Designing a nanobody against archease

The starting design is a 120-residue nanobody set against archease from a Deltaproteobacteria bacterium. Its CDR1 and CDR3 loops meet the target's N-terminal strands and a neighbouring helix, while CDR2 lies against that helix's end and nearby loops. All structures and outcomes here are computed predictions, with no experimental check.

Target sequence: MADHSFEEHVGEVRLLVRAGTLAELFAESGRALAELMTDAAGAPTGATEHVVVRARDREALLVEWINELVYRSETRKKVYTEFDVERVDDHELSVAAHGVDATDLRTAVKAATFHDLRIDEGPEGFRASVVLDV

Starting nanobody: QVKLQQSGGGLVQPGGSLRLSCAASESGVLIPRGGWYRQAPGNQRELVATINFGGNAKYADSVKGRFTISRDNAKNTVYLQMNNLEPGDTAVYYCNLKIYPGGGPAENYWGQGTQVTVSS

Co-folded model of the target and the binder:
């Protein structure tokens, strides 16, 4: 089970994610990003895109994941809305991502940042906080 | 508790213009989506326009080219600029904003409504 919420401060948005597993945490962060980028909920179109990101630790991995999605959305004119996590550990994430076409996409999110970045693991699962530059 | 305050509206002749505003009452909220709906007497409420967080807009066919939805995230406000108004645009206009109220789950909020009357 996973959910997310947002807090806004001028030019910045804090994304808060809760999830039972690390895989769900990364998938939910992708869904949260999509909510800022599109108002359409529809079946994904086009071929599955396989995304692999790597980083020094799980916190850096979250930043790399969000930034990879932003980059792909801008360059391919899609918003990725569904995610099947193929594998994840503290250093690597592999995801089958599915997007919707977004031909009039305006840049809503510029980047994820390391400011106040945190992933906490506890008995109920994972909680993350990441600040997005908007 | 977040509340929405609408402003603008009124009586205008055909061909005229009006601008509606819809402001959320609290700071620190995030509005991923805003929209305007309208309801004429005896009809169902219908979608007029929507805008997402990044400013992408969609419009009902009946208003394309005449109406422009916009937003000011610093003021937590969504606007509807209505140009070349026609008698068929006469309705009560309602804003609907999806709002994250500061760390909690999102909810949809409706404004109180504002009357627009286009009469020759």
């Amino acid at each position: 089970m996973a959910d997310h919420s947002f807090e806004e401060h001028v030019g910045e948005v804090r994304l808060l994610v809760r999830a039972g597993t690390l895989a769900e945490l990364f998938a939910e962060s992708g869904r949260a990003l999509a909510e800022l980028m599109t108002d359409a909920a529809g079946a994904p179109t086009g071929a599955t895109e396989h995304v692999v990101v790597r980083a020094r630790d799980r916190e850096a991995l979250l930043v790399e994941w969000i930034n990879e999605l932003v980059y792909r959305s801008e360059t391919r004119k899609k918003v990725y809305t569904e995610f099947d996590v193929e594998r994840v550990d503290d250093h690597e994430l592999s995801v089958a991502a599915h997007g919707v076409d977004a031909t009039d996409l305006r840049t809503a999110v510029k980047a994820a940042t390391f400011h106040d970045l945190r992933i906490d693991e506890g008995p109920e699962g994972f909680r993350a906080s990441v600040v997005l530059d908007v | 508790q977040v509340k929405l305050q609408q402003s603008g509206g009124g009586l205008v002749q055909p061909g005229g213009s009006l601008r509606l505003s819809c402001a959320a009452s609290e700071s620190g909220v995030l509005i991923p989506r805003g929209g305007w709906y309208r309801q004429a007497p005896g009809n169902q409420r219908e979608l007029v326009a929507t805008i997402n967080f990044g400013g992408n807009a969609k419009y009902a066919d009946s208003v394309k080219g005449r109406f422009t939805i916009s937003r000011d995230n610093a003021k937590n406000t969504v606007y509807l600029q209505m140009n070349n108004l026609e008698p068929g645009d006469t309705a009560v206009y309602y804003c609907n904003l999806k709002i994250y109220p500061g760390g909690g789950p999102a909810e949809n909020y409706w404004g109180q409504g504002t009357q627009v009357t286009v009469s020759s």

Numbering runs sequentially along each chain rather than following an antibody scheme. Each trial makes substitutions in the running best nanobody, initially the starting design, and is compared with it.

1. What does Arg33→His do in CDR1, where the arginine forms a salt bridge with the target's Asp39? Result: Predicted affinity is essentially unchanged, and Arg33 stays. Histidine still packs on Asp39 without the salt bridge, so that charge pair seems dispensable.

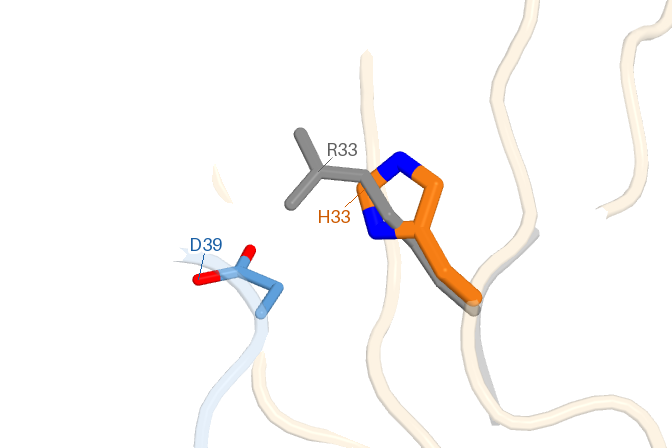
Arg33→His beside target Asp39, with the old side chain gray, the new one orange and target residues blue. Throughout, dashed lines are the polar contacts of just the one model drawn; a bond that most other predictions lack is treated as absent in the text.

2. What happens with Leu30→Ile in CDR1 and Gly102→Phe in CDR3? Leu30 packs on the target's Phe6, Val13 and Leu36, while Gly102 only grazes Phe6 and Glu7. Result: Predicted affinity rises, and both substitutions enter the running best. Ile30 trades the target's Leu36 for Glu7 and Glu8, and Phe102 packs on Glu7. Better coverage of this strand may outweigh the contacts that the binder's Pro32 and Tyr100 lose with target Glu35, though the credit cannot be divided.

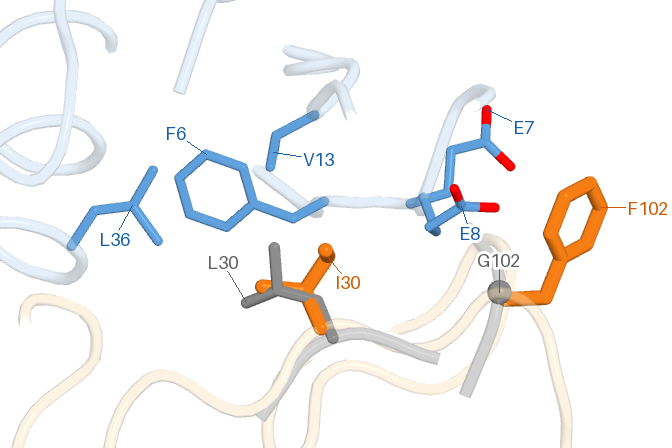
Leu30→Ile and Gly102→Phe with target Phe6, Glu7, Glu8, Val13 and Leu36.

3. How do Asn56→Ser and Gly103→Asn fare? Asn56, in CDR2, hydrogen-bonds to the target backbone at Asp104 and Arg106 and packs on Arg106; Gly103, in CDR3, brushes target Ser5 and Glu7. Result: Predicted affinity falls sharply, and neither is kept. No reliable pose emerges. Serine may be too short to reach that backbone, or position 103 may need glycine's flexibility.

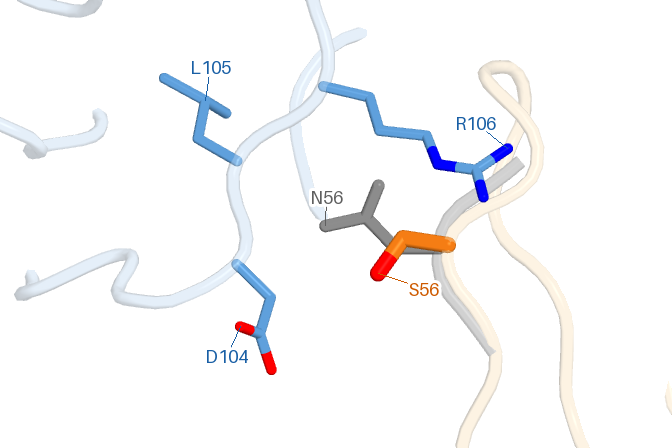
Asn56→Ser, overlaid on the earlier pose, near target Asp104, Leu105 and Arg106.

4. What follows from Asn52→Thr in CDR2, where asparagine hydrogen-bonds to the backbone of target Met37? Result: Predicted affinity holds about level, so Asn52 remains. Threonine packs on the target's Met37 and Thr38 instead. Contacts with target Glu35 return while backbone bonds to Glu8 and Asp104 disappear, perhaps an even exchange.

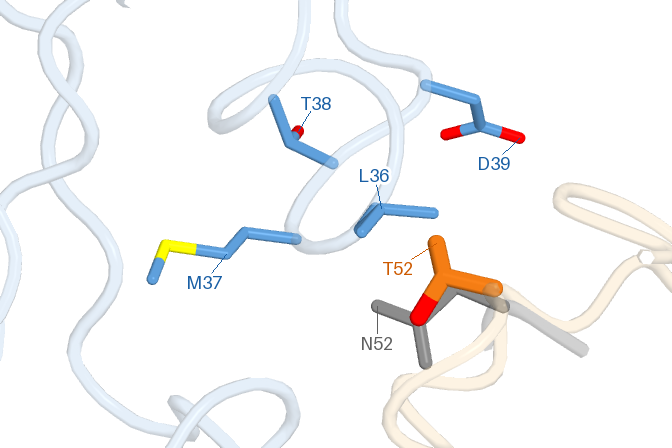
Asn52→Thr beside target Leu36, Met37, Thr38 and Asp39.

5. What do Gly28→Tyr and Asn56→Tyr do together? Gly28, in CDR1, shares a backbone hydrogen bond with target Glu8, and Asn56 bonds to the target's Asp104–Arg106 loop. Result: There is a large decrease in predicted affinity, and the pair is dropped. The model cannot place the binder with confidence. A ring at 56 may fail to replace the amide's hydrogen bonds, but either substitution could be responsible.

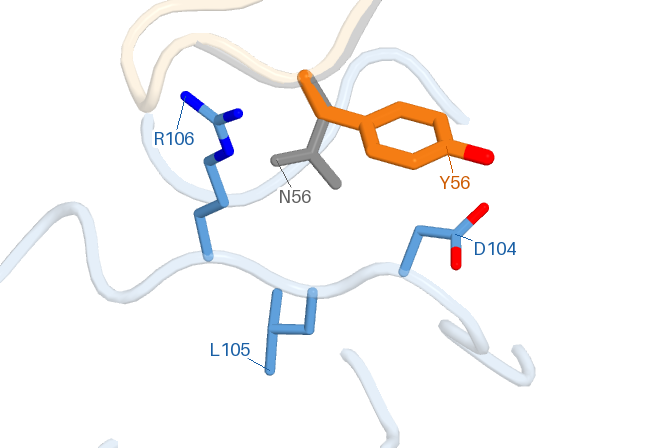
Asn56→Tyr, overlaid on the earlier pose, near target Asp104, Leu105 and Arg106.

6. What about Gly28→Glu with Tyr100→Trp? Gly28 bonds to the backbone of target Glu8; Tyr100, in CDR3, hydrogen-bonds to target His4 and packs on His4, Ser5 and Phe6. Result: Predicted affinity falls steeply, leaving the running best as it is. The pose becomes uncertain. Glutamate could be repelled by the target's Glu8, and tryptophan may fit the tyrosine's site poorly.

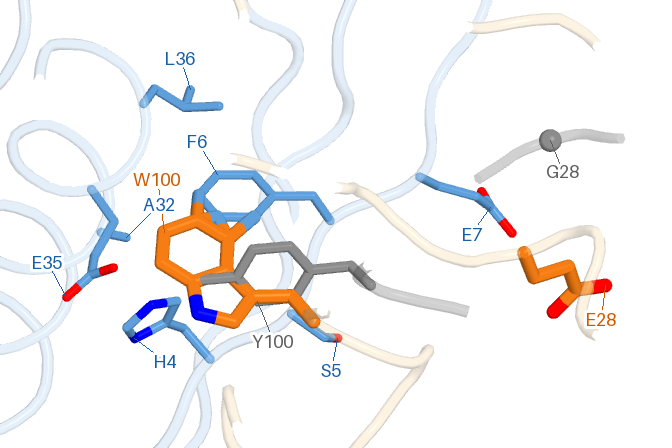
Tyr100→Trp and Gly28→Glu, with target residues including His4, Ser5, Phe6 and Glu35.

7. How does the design respond to Ile30→Lys, Asn56→Gln and Gly104→Ser? Ile30 packs on target Phe6, Glu7, Glu8 and Val13, Asn56 bonds to the loop around target Arg106, and the binder's Gly104 skims target Ser5. Result: Predicted affinity decreases greatly, and all are discarded. With no dependable pose, the cause is open: lysine brings charge to a partly hydrophobic patch, and glutamine shifts the amide outward.

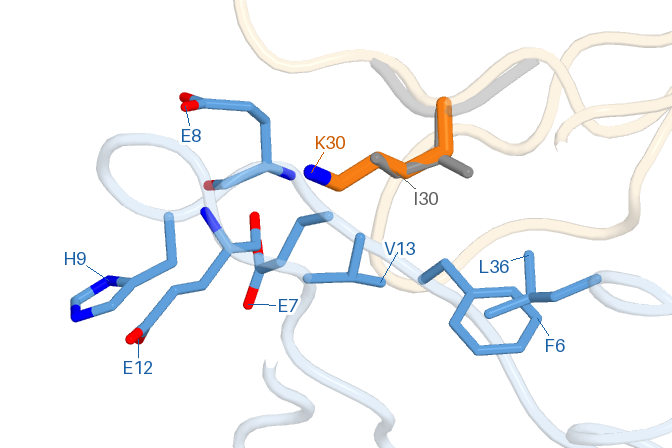
Ile30→Lys, overlaid on the earlier pose, among target residues including Phe6, Glu8, Val13 and Leu36.

8. What comes of Asn52→Gly and Tyr100→Ala? Asn52 bonds to the backbone of target Met37, and Tyr100 lies along target His4, Ser5 and Phe6. Result: A large fall in predicted affinity rules the pair out. No convincing pose is found, plausibly because side-chain contacts are stripped from two loops at once.

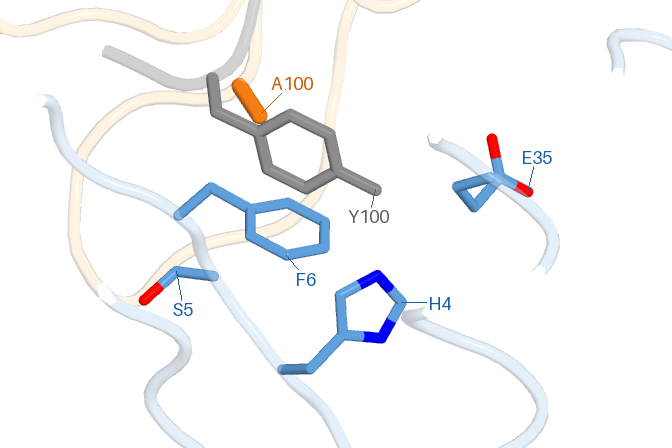
Tyr100→Ala, overlaid on the earlier pose, with target His4, Ser5, Phe6 and Glu35.

9. What does Gly28→Arg do, given glycine's backbone bond with target Glu8? Result: Predicted affinity increases, and Arg28 joins the running best. A salt bridge with Glu8 replaces the backbone bond, and this charge pairing probably helps. Elsewhere, the binder's Pro32 and Tyr100 regain contact with target Glu35, and its Thr50 hydrogen-bonds to target Asp39.

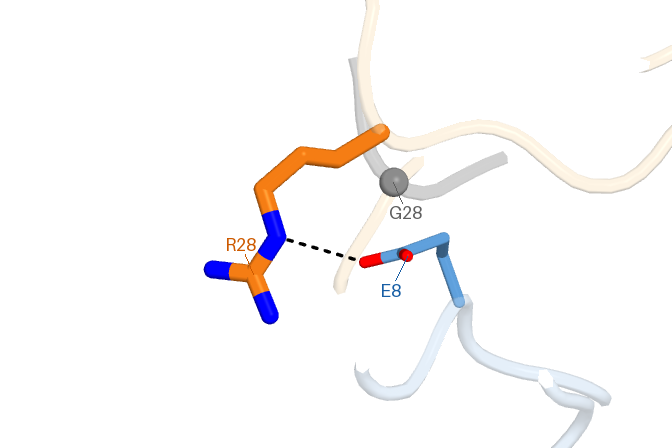
Gly28→Arg beside target Glu8.

10. How do Phe53→Thr, Tyr100→Arg and Phe102→Ser fare? Phe53, in CDR2, packs on target Val13, Leu36 and Val134. Tyr100 hydrogen-bonds to target His4 and Glu35, and Phe102 rests on target Glu7. Result: Predicted affinity falls a long way, so none is retained. The binder has no well-defined placement. Replacing three aromatic rings likely costs much packing, but their separate roles are unresolved.

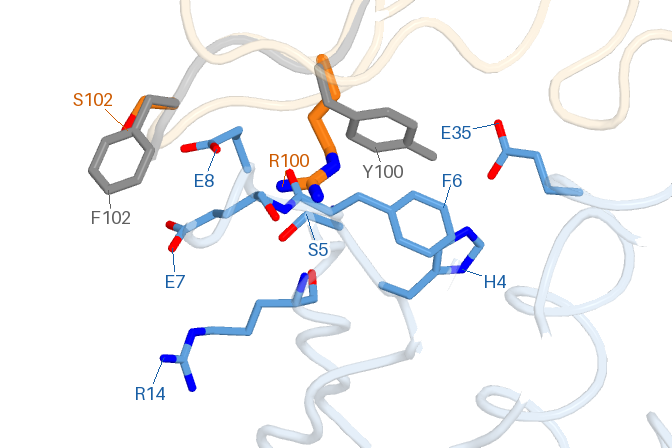
Tyr100→Arg and Phe102→Ser, overlaid on the earlier pose, with target residues including His4, Phe6, Glu7 and Glu35.

11. What does Asn52→Thr do with Arg28 present? Asn52 now bonds to the backbone of target Met37 and packs on Thr38. Result: Predicted affinity barely moves, and Asn52 stays. Threonine again packs on both target residues without the hydrogen bond, suggesting that packing can stand in for it.

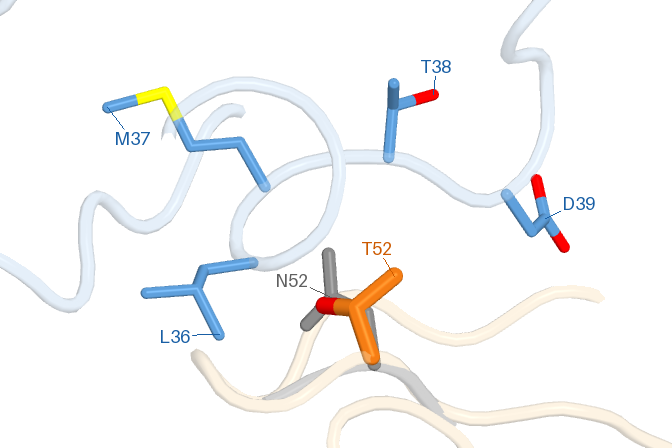
Asn52→Thr with target Leu36, Met37, Thr38 and Asp39.

12. What happens with Arg28→Met and Tyr100→Arg? Arg28 pairs with target Glu8, while Tyr100 bonds to target His4 and Glu35 and packs on Ser5, Phe6 and Glu35. Result: Predicted affinity decreases sharply, and both are set aside. No pose can be trusted. Methionine cannot form a salt bridge and arginine lacks tyrosine's ring, so both may contribute.

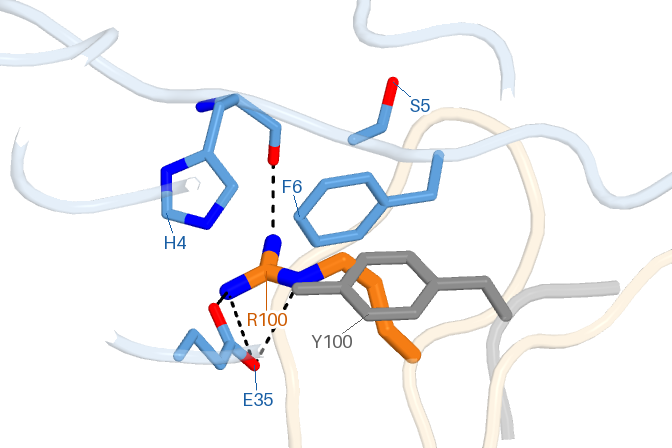
Tyr100→Arg with target His4, Ser5, Phe6 and Glu35.

13. What is the effect of Phe102→Leu, where the ring packs on target Glu7? Result: Predicted affinity falls, so Phe102 is kept. Leucine still touches Glu7, but the binder loses Pro32's packing on target Glu35, Tyr100's bond to Glu35 and Thr50's bond to target Asp39. The broader ring may help seat the surrounding interface.

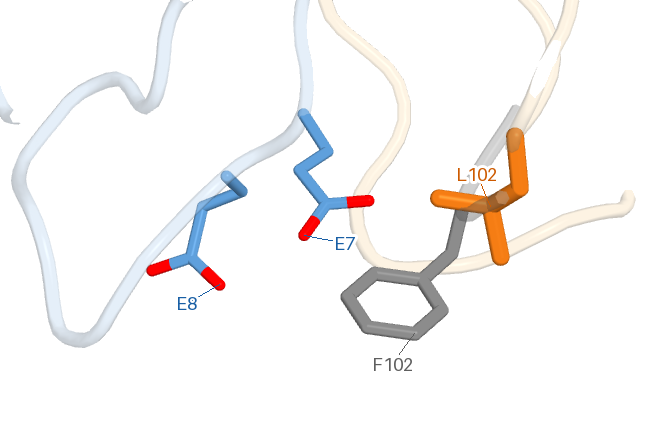
Phe102→Leu beside target Glu7 and Glu8.

14. What follows from Asn52→Pro, Asn56→Lys and Phe102→Tyr? The asparagines bond to the target backbone, at Met37 and at Asp104 and Arg106 respectively, and Phe102 packs on target Glu7. Result: Predicted affinity falls heavily, and the running best stands. The pose is unreliable. Proline might distort CDR2, and lysine might be repelled by the target's Arg106.

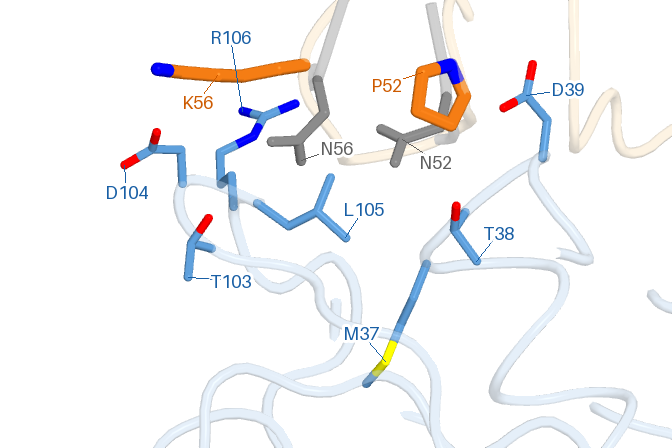
Asn56→Lys and Asn52→Pro, with target residues including Met37, Thr38, Asp104 and Arg106.

15. How do Asn52→Thr, Gly54→Ala and Asn108→Asp fare? Asn52 contacts target Met37 and Thr38. Gly54, in CDR2, lightly touches target Leu36, Arg106 and Ala108, and the binder's Asn108, in CDR3, has no stable contact. Result: Predicted affinity rises, and all three are carried forward. Ala54 packs on target Met37, Arg106, Thr107 and Ala108, and both it and Phe53 make backbone hydrogen bonds with target Leu36. Thr52 packs on Met37 and Thr38 and now bonds to the Met37 backbone, as does Asn56. Asp108 makes no lasting contact. CDR2 appears to nestle more closely, though this trial isolates no single cause.

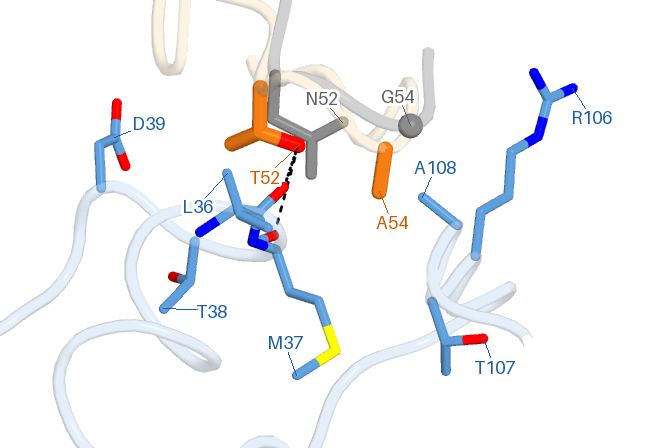
Asn52→Thr and Gly54→Ala, with target residues including Leu36, Met37, Arg106 and Ala108.

16. What do Arg28→Lys, Gly55→Arg and Tyr100→Phe do? Arg28 pairs with target Glu8, Gly55 in CDR2 grazes target Arg106, and Tyr100 bonds to target His4 and Glu35. Result: The decrease in predicted affinity is large, and none is adopted. Lys28 hardly reaches Glu8. Phe100 packs well but, lacking a hydroxyl, makes neither hydrogen bond. Arg55 packs on Arg106 and bonds to it through the backbone, yet brings like charges together. CDR3 also lets go of target Glu7, so several losses probably combine.

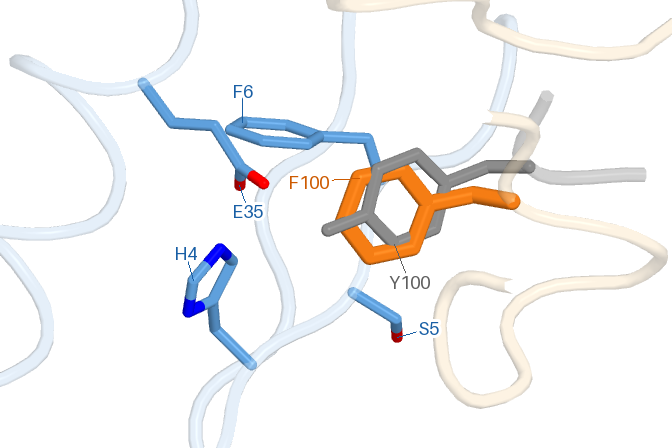
Tyr100→Phe with target His4, Ser5, Phe6 and Glu35.

17. What about Pro32→Arg with Asn56→Gly? Pro32, in CDR1, packs on target Glu35, and Asn56 bonds to the target backbone at Met37 and Arg106. Result: Predicted affinity falls sharply, and both are rejected. Arg32 gains a salt bridge with Glu35 and bonds to the target backbone at Glu35 and Thr38. Gly56, however, only brushes Arg106, and the binder's Thr50 and Thr52 lose their hydrogen bonds. The new contacts apparently cannot make up for a loosened CDR2.

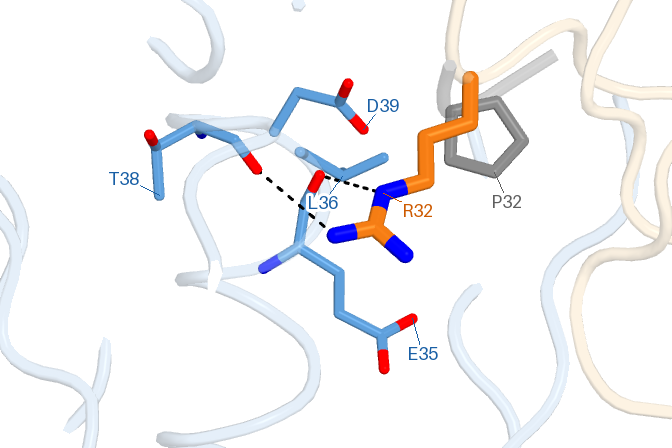
Pro32→Arg with target Glu35, Leu36, Thr38 and Asp39.

18. What does Ala54→Gly do? Ala54 bonds to the backbone of target Leu36 and packs on Met37, Arg106, Thr107 and Ala108. Result: Predicted affinity decreases, and Ala54 stays. Glycine makes only glancing contact, and Thr52 loses its bond to target Met37. This single reversal supports a role for Ala54 in trial 15, probably because its methyl fills a small space and steadies the loop.

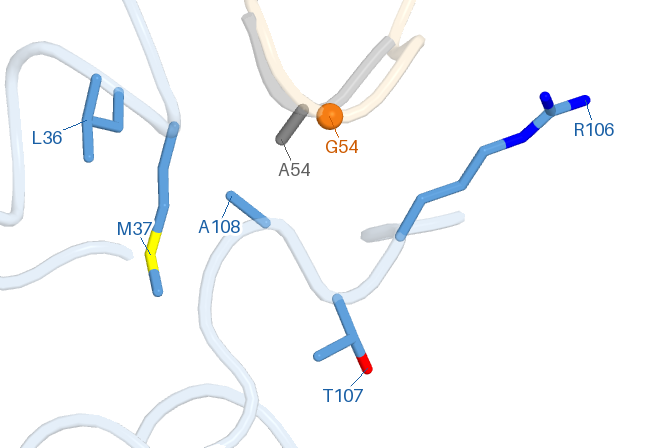
Ala54→Gly with target Leu36, Met37, Arg106, Thr107 and Ala108.

The best design overall comes from trial 15 and carries Gly28→Arg, Leu30→Ile, Asn52→Thr, Gly54→Ala, Gly102→Phe and Asn108→Asp. Its predicted affinity is far above the starting design's, and its interface is modelled with confidence.

Final nanobody: QVKLQQSGGGLVQPGGSLRLSCAASESRVIIPRGGWYRQAPGNQRELVATITFAGNAKYADSVKGRFTISRDNAKNTVYLQMNNLEPGDTAVYYCNLKIYPFGGPAEDYWGQGTQVTVSS

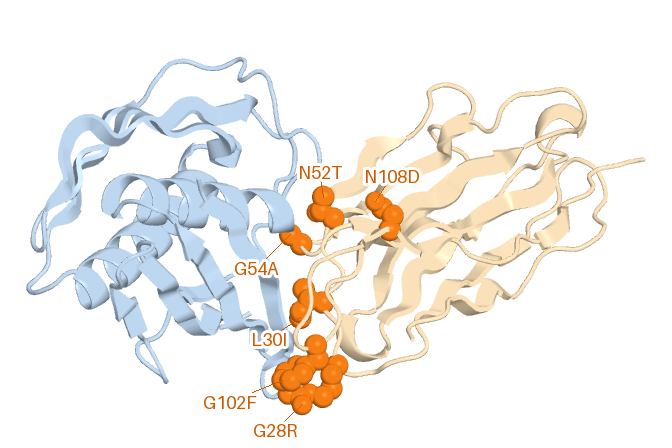
The final complex, with the target pale blue, the binder pale orange and side chains that differ from the start as orange spheres.

Along the target's N-terminal strands, the predictions favor a binder with arginine at 28 to pair with Glu8, a hydrophobic residue at 30 against Phe6 and Val13, and phenylalanine rather than leucine at 102 over Glu7. The binder's Tyr100 supplies both ring packing and hydrogen bonds to target His4 and Glu35, and its Lys98 and Lys58, never varied, pair with target Glu35 and Asp39.

In CDR2, the predictions favor a close fit: Phe53 on target Val13, Leu36 and Val134, alanine rather than glycine at 54, threonine or asparagine at 52, and Asn56 bonding to the target backbone. They argue against losing Ala54's methyl or Phe102's ring, and against replacing Asn56 or Tyr100. Every variant altering either of those last two shows a large fall in predicted affinity, although each also carries other substitutions.